# Changing an antibody Fv against a LuxR family transcriptional regulator

Target sequence: MGAAGFEAVAAASPATPTAPEPSLRDTLEARCAEVSAARSLSPREAEVLVYLARGFTPAYIAKSLVLSISTVRTHVRNIYRKLNVNKREELLHLIDEE

Starting antibody Fv: VH: QVQLKESGPGLVAPSQSLSITCTVSGFSLKYNEVHWVRQPPGKGLEWLGIITSFGRTAYDSALMSRLSISKDNSKSQVFLKMNSLQSTDTAMYYCASDDGELMLYVGYWGQGTLVTVSA VL: DVLMTQTPLSLPVSLGDQASISCRSSQILVEDDEDISLEWYLQKPGQSPKLLIYKVSERFSGVPDRFSGSGSGTDFTLKISGVEAEDLGVYYCFQFFNGQFTFGGGTQLEIK

This is the structural model for those sequences.
Amino acid sequence: MGAAGFEAVAAASPATPTAPEPSLRDTLEARCAEVSAARSLSPREAEVLVYLARGFTPAYIAKSLVLSISTVRTHVRNIYRKLNVNKREELLHLIDEE
Amino acid sequence: QVQLKESGPGLVAPSQSLSITCTVSGFSLKYNEVHWVRQPPGKGLEWLGIITSFGRTAYDSALMSRLSISKDNSKSQVFLKMNSLQSTDTAMYYCASDDGELMLYVGYWGQGTLVTVSA
Amino acid sequence: DVLMTQTPLSLPVSLGDQASISCRSSQILVEDDEDISLEWYLQKPGQSPKLLIYKVSERFSGVPDRFSGSGSGTDFTLKISGVEAEDLGVYYCFQFFNGQFTFGGGTQLEIK
Repeated sequence: MGAAGFEAVAAASPATPTAPEPSLRDTLEARCAEVSAARSLSPREAEVLVYLARGFTPAYIAKSLVLSISTVRTHVRNIYRKLNVNKREELLHLIDEE
Repeated sequence: QVQLKESGPGLVAPSQSLSITCTVSGFSLKYNEVHWVRQPPGKGLEWLGIITSFGRTAYDSALMSRLSISKDNSKSQVFLKMNSLQSTDTAMYYCASDDGELMLYVGYWGQGTLVTVSA
Repeated sequence: DVLMTQTPLSLPVSLGDQASISCRSSQILVEDDEDISLEWYLQKPGQSPKLLIYKVSERFSGVPDRFSGSGSGTDFTLKISGVEAEDLGVYYCFQFFNGQFTFGGGTQLEIK
């Protein structure tokens, strides 16, 4: 199938089905789930982390999760503490690491 | 395009349970919230509850003991159940949604399904 | 719980008039400088509600600019400049605050 052979490339090749690529959103959610498990975030903190990683405001998060904004802010503080980060940039960097 | 459609029983006897299915298309329930709203004949809109993208629910405080909302993301269906029906539960029932996470408004509504509670 | 009070209950107008509809909440709908979740809907007879305004003042796609929303704190207003026949129906405000969603009682816009 090589490149004399090069049609090994062709055999590999457009007729071979491939699994769909995960969306960027699905990839981010999977990464947030890994971080949440590794740092023992609560279930609600894990949900909030997904929105934080996307750059959403506390007000947006509150409406999306049907929480008070003060509850969301408490979760955000706890996430920063448990992840040992002080800035959103540090949070994003930690999410992007393997 | 976003579409929602309610399917319900039409006529139900008092004290029985109501089950309504909302079938959605043009968006994913994995990423979007769905609200349930009702309107008694000749009266205003009443918010009943919501199911979030993560599957959590919240309900109107006066009705929460009788309401249950669930969903099946793979079937694109949201389910409303209401127990212990009374004649005052006669209403048009709507499901409604946003079309994305960025805006969080209820921009898309089903046509509604009339449920009549009568002996 | 947050209560939303709409006034007037019925608003008779002539075509071409300006209309003003009020929605008042029992609580201030914002903490700090975050966006307010306050929406306006129009329901025409026999139809599902249609979104007009979100975030107090943002027009939804396709909504004519004769519709404008304003307000802060507890007081919110929908204005319609030059009412047209297609604007007739019942208007509802809708809010989210502190974990709670609430509709106002509705205002019927009708011909004098």

The target is a LuxR family transcriptional regulator from the Terrabacteria group. Residues are numbered sequentially along each chain, not by an antibody scheme. Every structure and outcome here is a computed prediction, and none is a measurement.

The site centers on the target's helical stretch from Ala59 to Leu65 and the adjoining loop residue Val66. Heavy-chain CDR-H2 reaches a neighboring helix bearing Glu47, Val50 and Tyr51, CDR-H1 meets Arg25 and Asp26, and acidic light-chain residues face Lys63 and Arg73. Each candidate is compared with the parent sequence, meaning the best design so far.

## Candidate 1: light-chain F96L

Swapped into the parent sequence, F96L is predicted to impair binding severely. Light-chain Phe96, in CDR-L3, rests against the target's Ala62, Lys63 and Val66, whereas the leucine variant cannot be placed reliably. Leucine is hydrophobic too, but probably lacks the breadth to cover this patch.

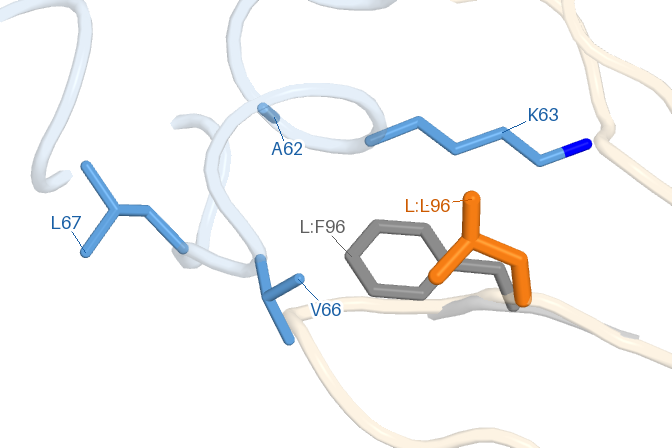
Light-chain F96L overlaid on the parent pose, with the old side chain gray, the new one orange, and target Ala62, Lys63 and Val66 blue. Only one of the repeated predictions is pictured each time, with dashes for its possible hydrogen bonds; the discussion ignores those that don't recur across predictions.

## Candidate 2: heavy-chain T52Q

T52Q is classed as strongly affinity-reducing in the prediction. Heavy-chain Thr52, in CDR-H2, lies against the target's Leu65, and glutamine leaves the binding geometry uncertain. A long polar side chain may fit poorly where a compact one meets a hydrophobic neighbor.

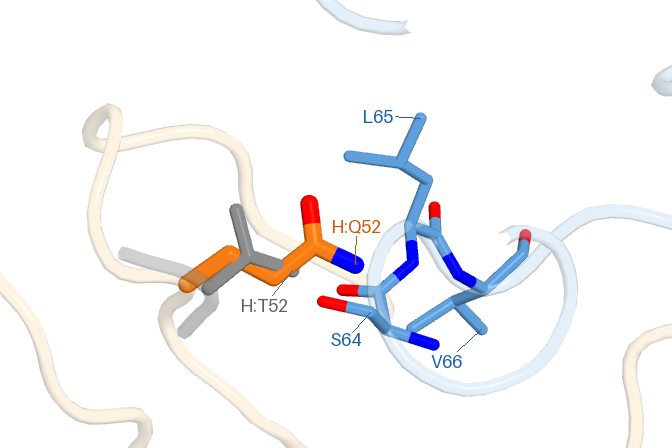
Heavy-chain T52Q overlaid on the parent pose, near target Ser64, Leu65 and Val66.

## Candidate 3: light-chain F96S

The binder bearing F96S is expected to engage the target far less tightly than the parent sequence. No dependable pose emerges. Small, polar serine presumably leaves bare the surface that the ring covers on the target's Ala62, Lys63 and Val66.

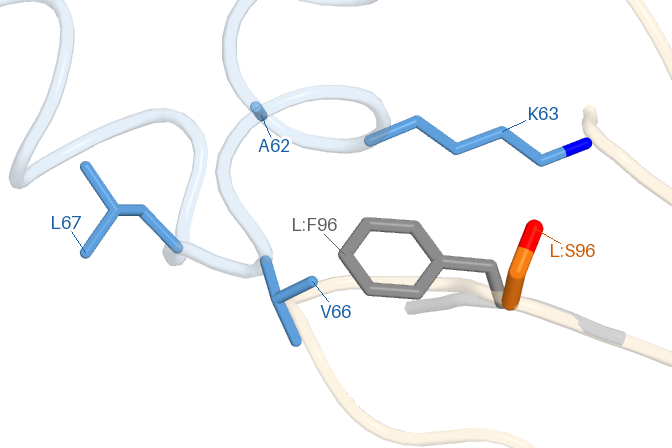
Light-chain F96S overlaid on the parent pose, near target Ala62, Lys63 and Val66.

## Candidate 4: heavy-chain L102E

With L102E, the binder is predicted to bind more readily. Heavy-chain Leu102, in CDR-H3, leans on the target's Phe56, while glutamate only grazes Phe56 and Tyr60. Elsewhere, heavy-chain Tyr31 gains contact with the target's Glu29. Position 102 may be exposed enough to suit a charge, though its own contacts do not explain the gain. L102E joins the parent sequence.

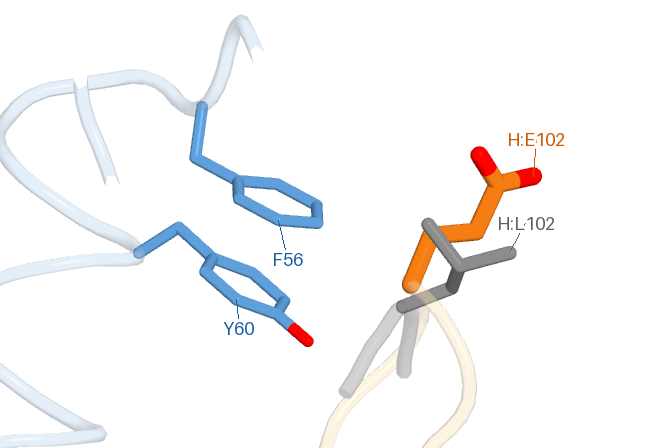
Heavy-chain L102E beside target Phe56 and Tyr60.

## Candidate 5: heavy-chain R56Y

As a variant of the parent sequence, R56Y is a much weaker binder in the model. Heavy-chain Arg56, in CDR-H2, lies along the target's Arg44 and Glu47 and forms a salt bridge with the latter. Tyrosine yields no trustworthy pose. Arginine's reach and pairing with Glu47 seem to outweigh any repulsion from Arg44.

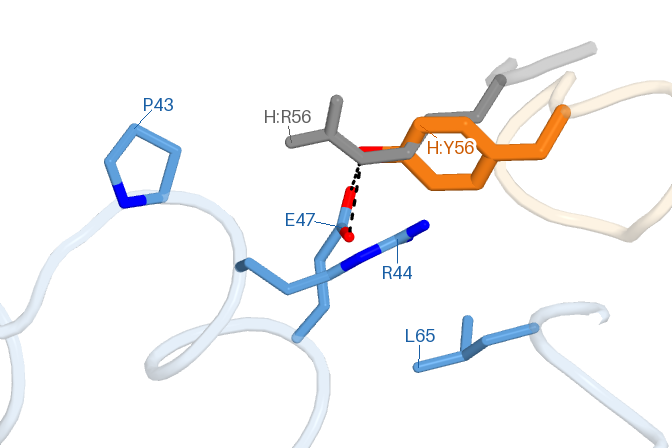
Heavy-chain R56Y near target Arg44, Glu47 and Leu65.

## Candidate 6: heavy-chain E102N/light-chain F101Y

Introduced together, E102N/F101Y impair predicted binding. Heavy-chain Asn102 brushes the target's Phe56 but no longer Tyr60. Light-chain Tyr101, in CDR-L3, keeps the phenylalanine's contacts with the target's Lys63 and Val66 and adds a hydrogen bond to the Lys63 backbone. An extra hydrogen bond thus guarantees nothing, though neither change can be blamed individually. Both are dropped.

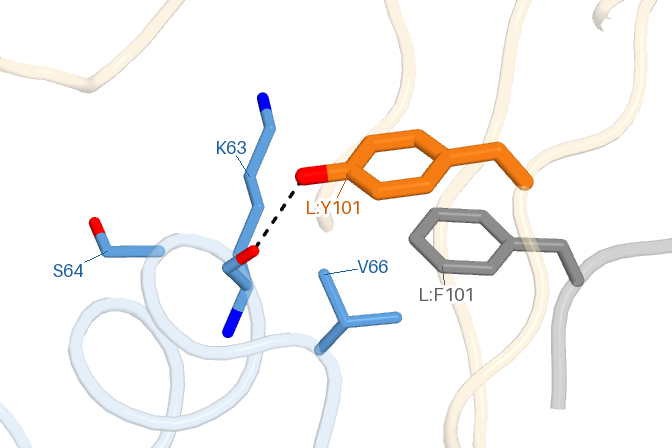
Light-chain F101Y beside target Lys63, Ser64 and Val66.

## Candidate 7: heavy-chain E33N/light-chain D32E

The prediction classes E33N/D32E as affinity-enhancing. Heavy-chain Glu33, in CDR-H1, makes only glancing contact with the target's Tyr51 and Ser64 in the parent, whereas asparagine hydrogen-bonds to the Ser64 backbone. Light-chain Glu32, in CDR-L1, preserves the aspartate's salt bridge to the target's Arg73, and heavy-chain Tyr31 loses its Glu29 contact. A neutral amide may suit the spot beside Ser64 better than an unpaired charge, but the credit belongs to the pair. Both changes carry forward.

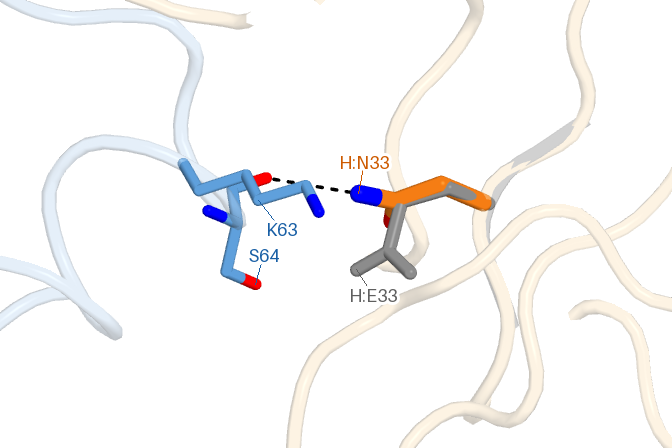
Heavy-chain E33N near target Lys63 and Ser64, with the old binder overlaid on the new pose.

## Candidate 8: heavy-chain F54L

The binder bearing F54L is expected to hold the target less tightly than the parent sequence. Heavy-chain Phe54, in CDR-H2, spans the target's Glu47, Val50, Tyr51 and Leu65. Leucine loses Val50 and Leu65, and the pose moves, suggesting that the ring is needed to bridge these helices.

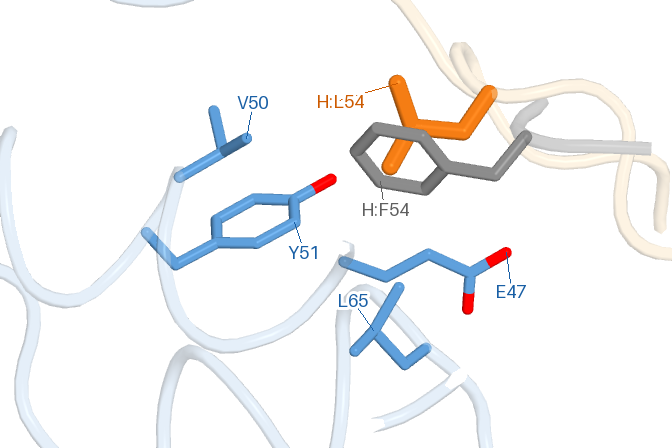
Heavy-chain F54L among target Glu47, Val50, Tyr51 and Leu65.

## Candidate 9: heavy-chain N32H

With N32H, predicted binding is about as before. Neither asparagine nor histidine at this CDR-H1 position keeps steady contact with the target. Heavy-chain Ser53 gains a hydrogen bond to the target's Tyr51 without clear benefit, and the parent sequence stands.

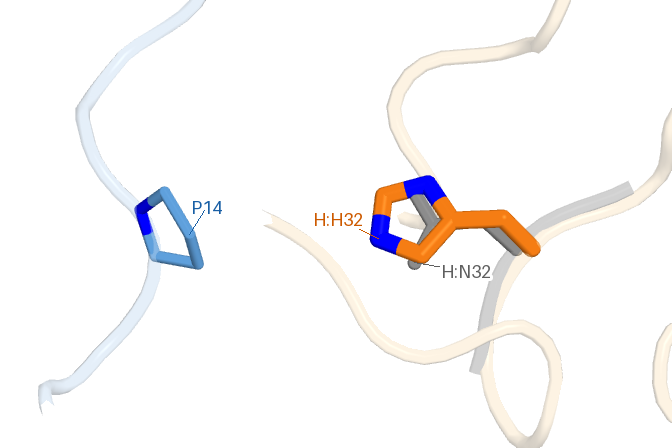
Heavy-chain N32H near target Pro14.

## Candidate 10: heavy-chain Y31W

Y31W is modelled as about as effective a binder as the parent sequence. Heavy-chain Tyr31, in CDR-H1, rests on the target's Arg25 and hydrogen-bonds to Asp26. Tryptophan keeps Arg25 but trades that bond for contact with Glu29. The pose shifts, and heavy-chain Ser53 and the Gly100 backbone bond to the target's Tyr51 and Arg54, respectively. Gains and losses appear to cancel, and the change is not kept.

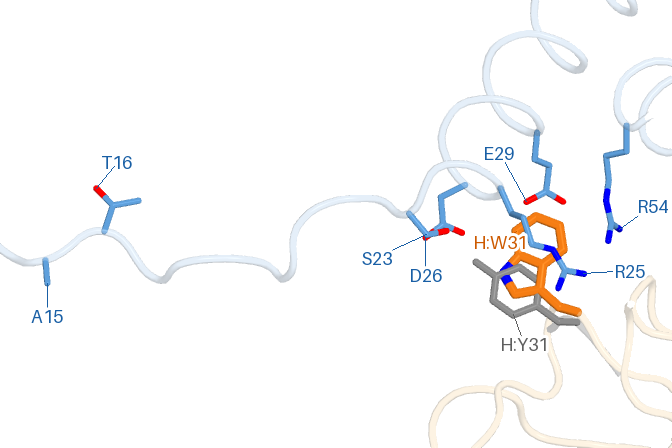
Heavy-chain Y31W near target Arg25, Asp26, Glu29 and Arg54.

## Candidate 11: light-chain F96T

Placed in the parent sequence, F96T sharply impairs predicted binding. Threonine retains the target's Lys63 but loses Ala62 and Val66. The binder shifts, and despite some new contacts, heavy-chain Phe54, Arg56 and Ala58 lose their packing against the target's Val50, Glu47 and Val66, respectively. Together with the leucine and serine results, this suggests that light-chain Phe96 helps seat both chains.

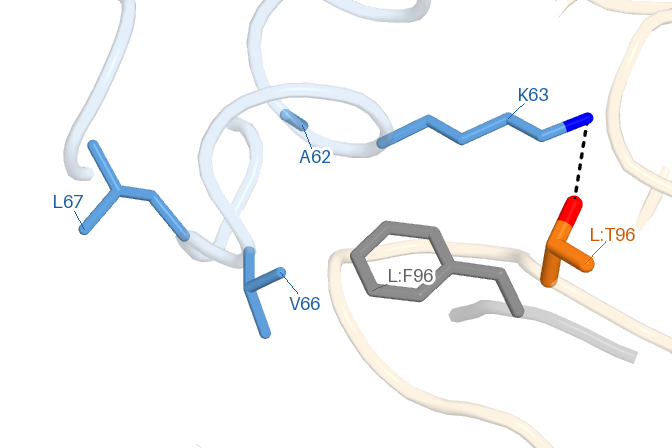
Light-chain F96T beside target Ala62, Lys63 and Val66.

## Candidate 12: heavy-chain Y31N

Y31N is computed to be roughly affinity-neutral. Asparagine stays against the target's Arg25 and hydrogen-bonds to it in place of Asp26. The pose adjusts, and heavy-chain Lys30 loses its salt bridge to Asp26. Position 31 apparently does not require a ring, but the change is not adopted.

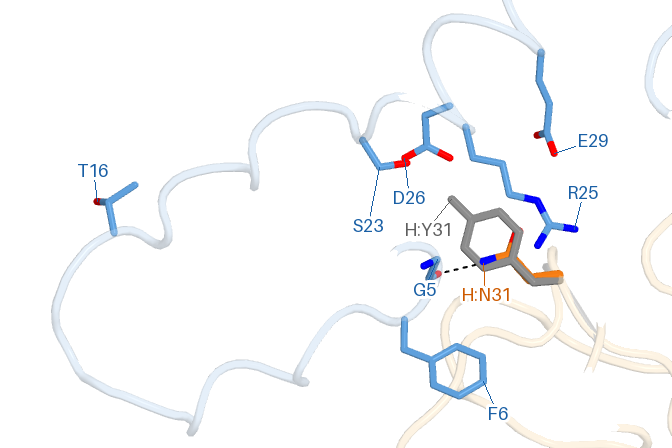
Heavy-chain Y31N near target Arg25, Asp26 and Glu29.

## Candidate 13: heavy-chain Y31D/light-chain E32D

The binder bearing Y31D/E32D is predicted to engage the target far less tightly than the parent sequence. It adopts a different pose, in which heavy-chain Asp31 has no steady contact and light-chain Asp32 leaves the target's Arg73, merely skimming Val66 and Leu67. Light-chain Asp32 does pair with Arg73 in the starting design, so repulsion between heavy-chain Asp31 and the target's Asp26 and Glu29 is a plausible cause, though it is not isolated here.

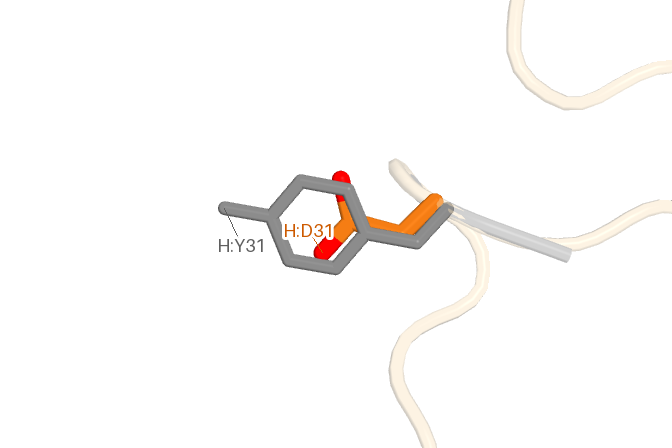
Heavy-chain Y31D, with the old binder overlaid on the new pose and no target residue close enough to draw.

## Candidate 14: heavy-chain E101W

With E101W, the binder is expected to bind much as before. Heavy-chain Glu101, in CDR-H3, hydrogen-bonds through its backbone to the target's Tyr60, whereas tryptophan lies against Arg25 and Arg54 in a shifted pose. Heavy-chain Tyr31, Ser53 and Gly100 also gain hydrogen bonds. Aromatic rings often sit well against arginine, but the exchange seems to break even and is not retained.

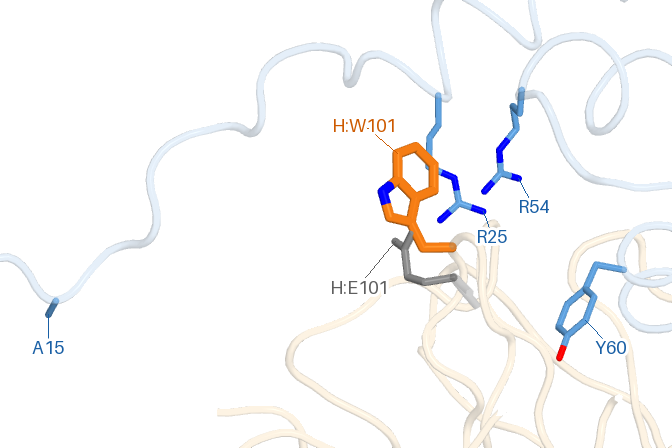
Heavy-chain E101W near target Arg25, Arg54 and Tyr60.

## Candidate 15: heavy-chain D99K

As a variant of the parent sequence, D99K is a stronger binder in the prediction. Heavy-chain Asp99, in CDR-H3, has no lasting target contact, while lysine hydrogen-bonds to Ser13 in the target's N-terminal loop. Light-chain framework residue Val63 also gains contact with the target's Phe6. Lysine's longer reach may help settle this loop against the antibody. D99K enters the parent sequence.

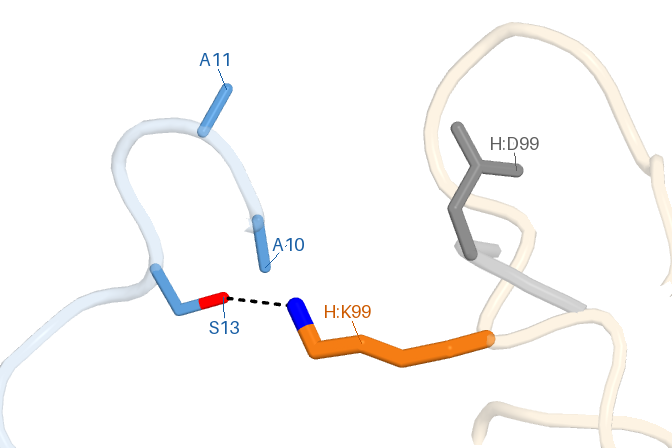
Heavy-chain D99K near target Ala10, Ala11 and Ser13.

## Candidate 16: heavy-chain N32H

Swapped into the parent sequence that now carries Lys99, N32H impairs predicted binding. Again neither residue steadily touches the target, but heavy-chain Tyr31 loses a backbone hydrogen bond to the target's Arg25, and light-chain Val63 loses Phe6. The effect is probably indirect, and it shows that a change that is neutral in one background can be costly in another.

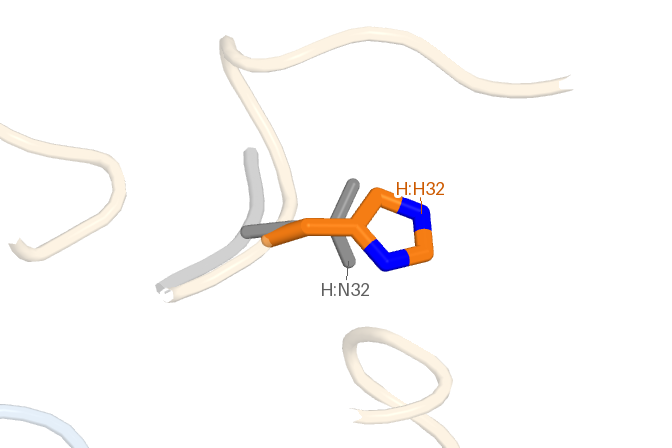
Heavy-chain N32H, with no target residue close enough to draw.

## Candidate 17: heavy-chain S53V

The model classes S53V as roughly affinity-neutral. Serine and valine at this CDR-H2 position both make only light contact with the target's Tyr51. The pose shifts, heavy-chain Tyr31 loses its backbone bond to Arg25, and light-chain Leu52 and Val63 part from Phe6. The contacts do not explain why these losses cost so little. The change is not kept.

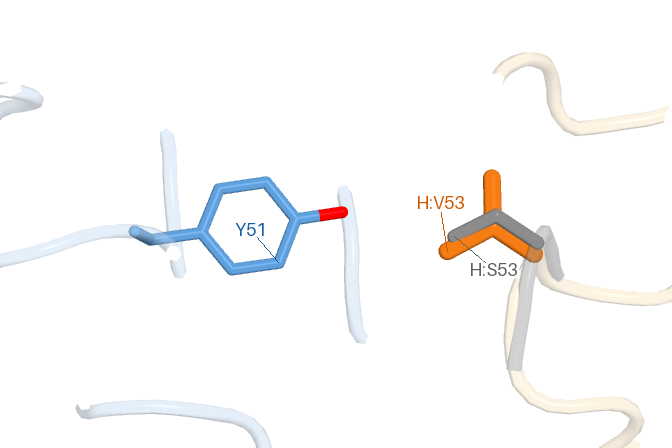
Heavy-chain S53V beside target Tyr51.

## The resulting design and the target's preferences

Best design overall: VH: QVQLKESGPGLVAPSQSLSITCTVSGFSLKYNNVHWVRQPPGKGLEWLGIITSFGRTAYDSALMSRLSISKDNSKSQVFLKMNSLQSTDTAMYYCASDKGEEMLYVGYWGQGTLVTVSA VL: DVLMTQTPLSLPVSLGDQASISCRSSQILVEEDEDISLEWYLQKPGQSPKLLIYKVSERFSGVPDRFSGSGSGTDFTLKISGVEAEDLGVYYCFQFFNGQFTFGGGTQLEIK

This is candidate 15, carrying heavy-chain E33N/D99K/L102E and light-chain D32E. It is predicted to bind far better than the starting design, with a confidently modelled interface.

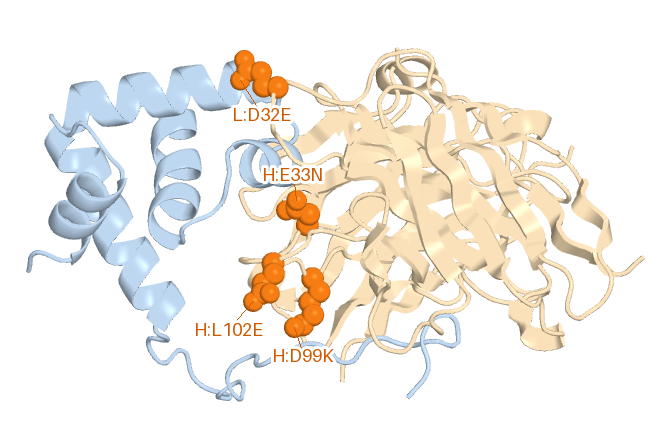
The final complex, with the target pale blue, the binder pale orange, and side chains that differ from the start as orange spheres.

The predictions favor an aromatic core, with light-chain Phe96 over the target's Ala62, Lys63 and Val66, and heavy-chain Phe54 across Val50, Tyr51 and Leu65. Beside it, they favor compact heavy-chain Thr52 against Leu65 and long, basic Arg56 by Glu47. Acidic light-chain Glu32 and Glu34 pair with the target's Arg73, and Glu39 with Lys63, although none is tested alone.

Around this core, the models prefer heavy-chain Lys99 reaching the target's Ser13, Glu102 at the edge of the site, and, alongside light-chain Glu32, a neutral heavy-chain Asn33 bonding to the Ser64 backbone. Heavy-chain positions 31, 53 and 101 tolerate some variety without predicted gain.

The predictions argue against shrinking light-chain Phe96 or heavy-chain Phe54, placing glutamine at heavy-chain 52 or tyrosine at 56, and combining heavy-chain His32 with Lys99. They also disfavor the pairs heavy-chain Y31D/light-chain E32D and heavy-chain E102N/light-chain F101Y, whose individual effects remain unresolved.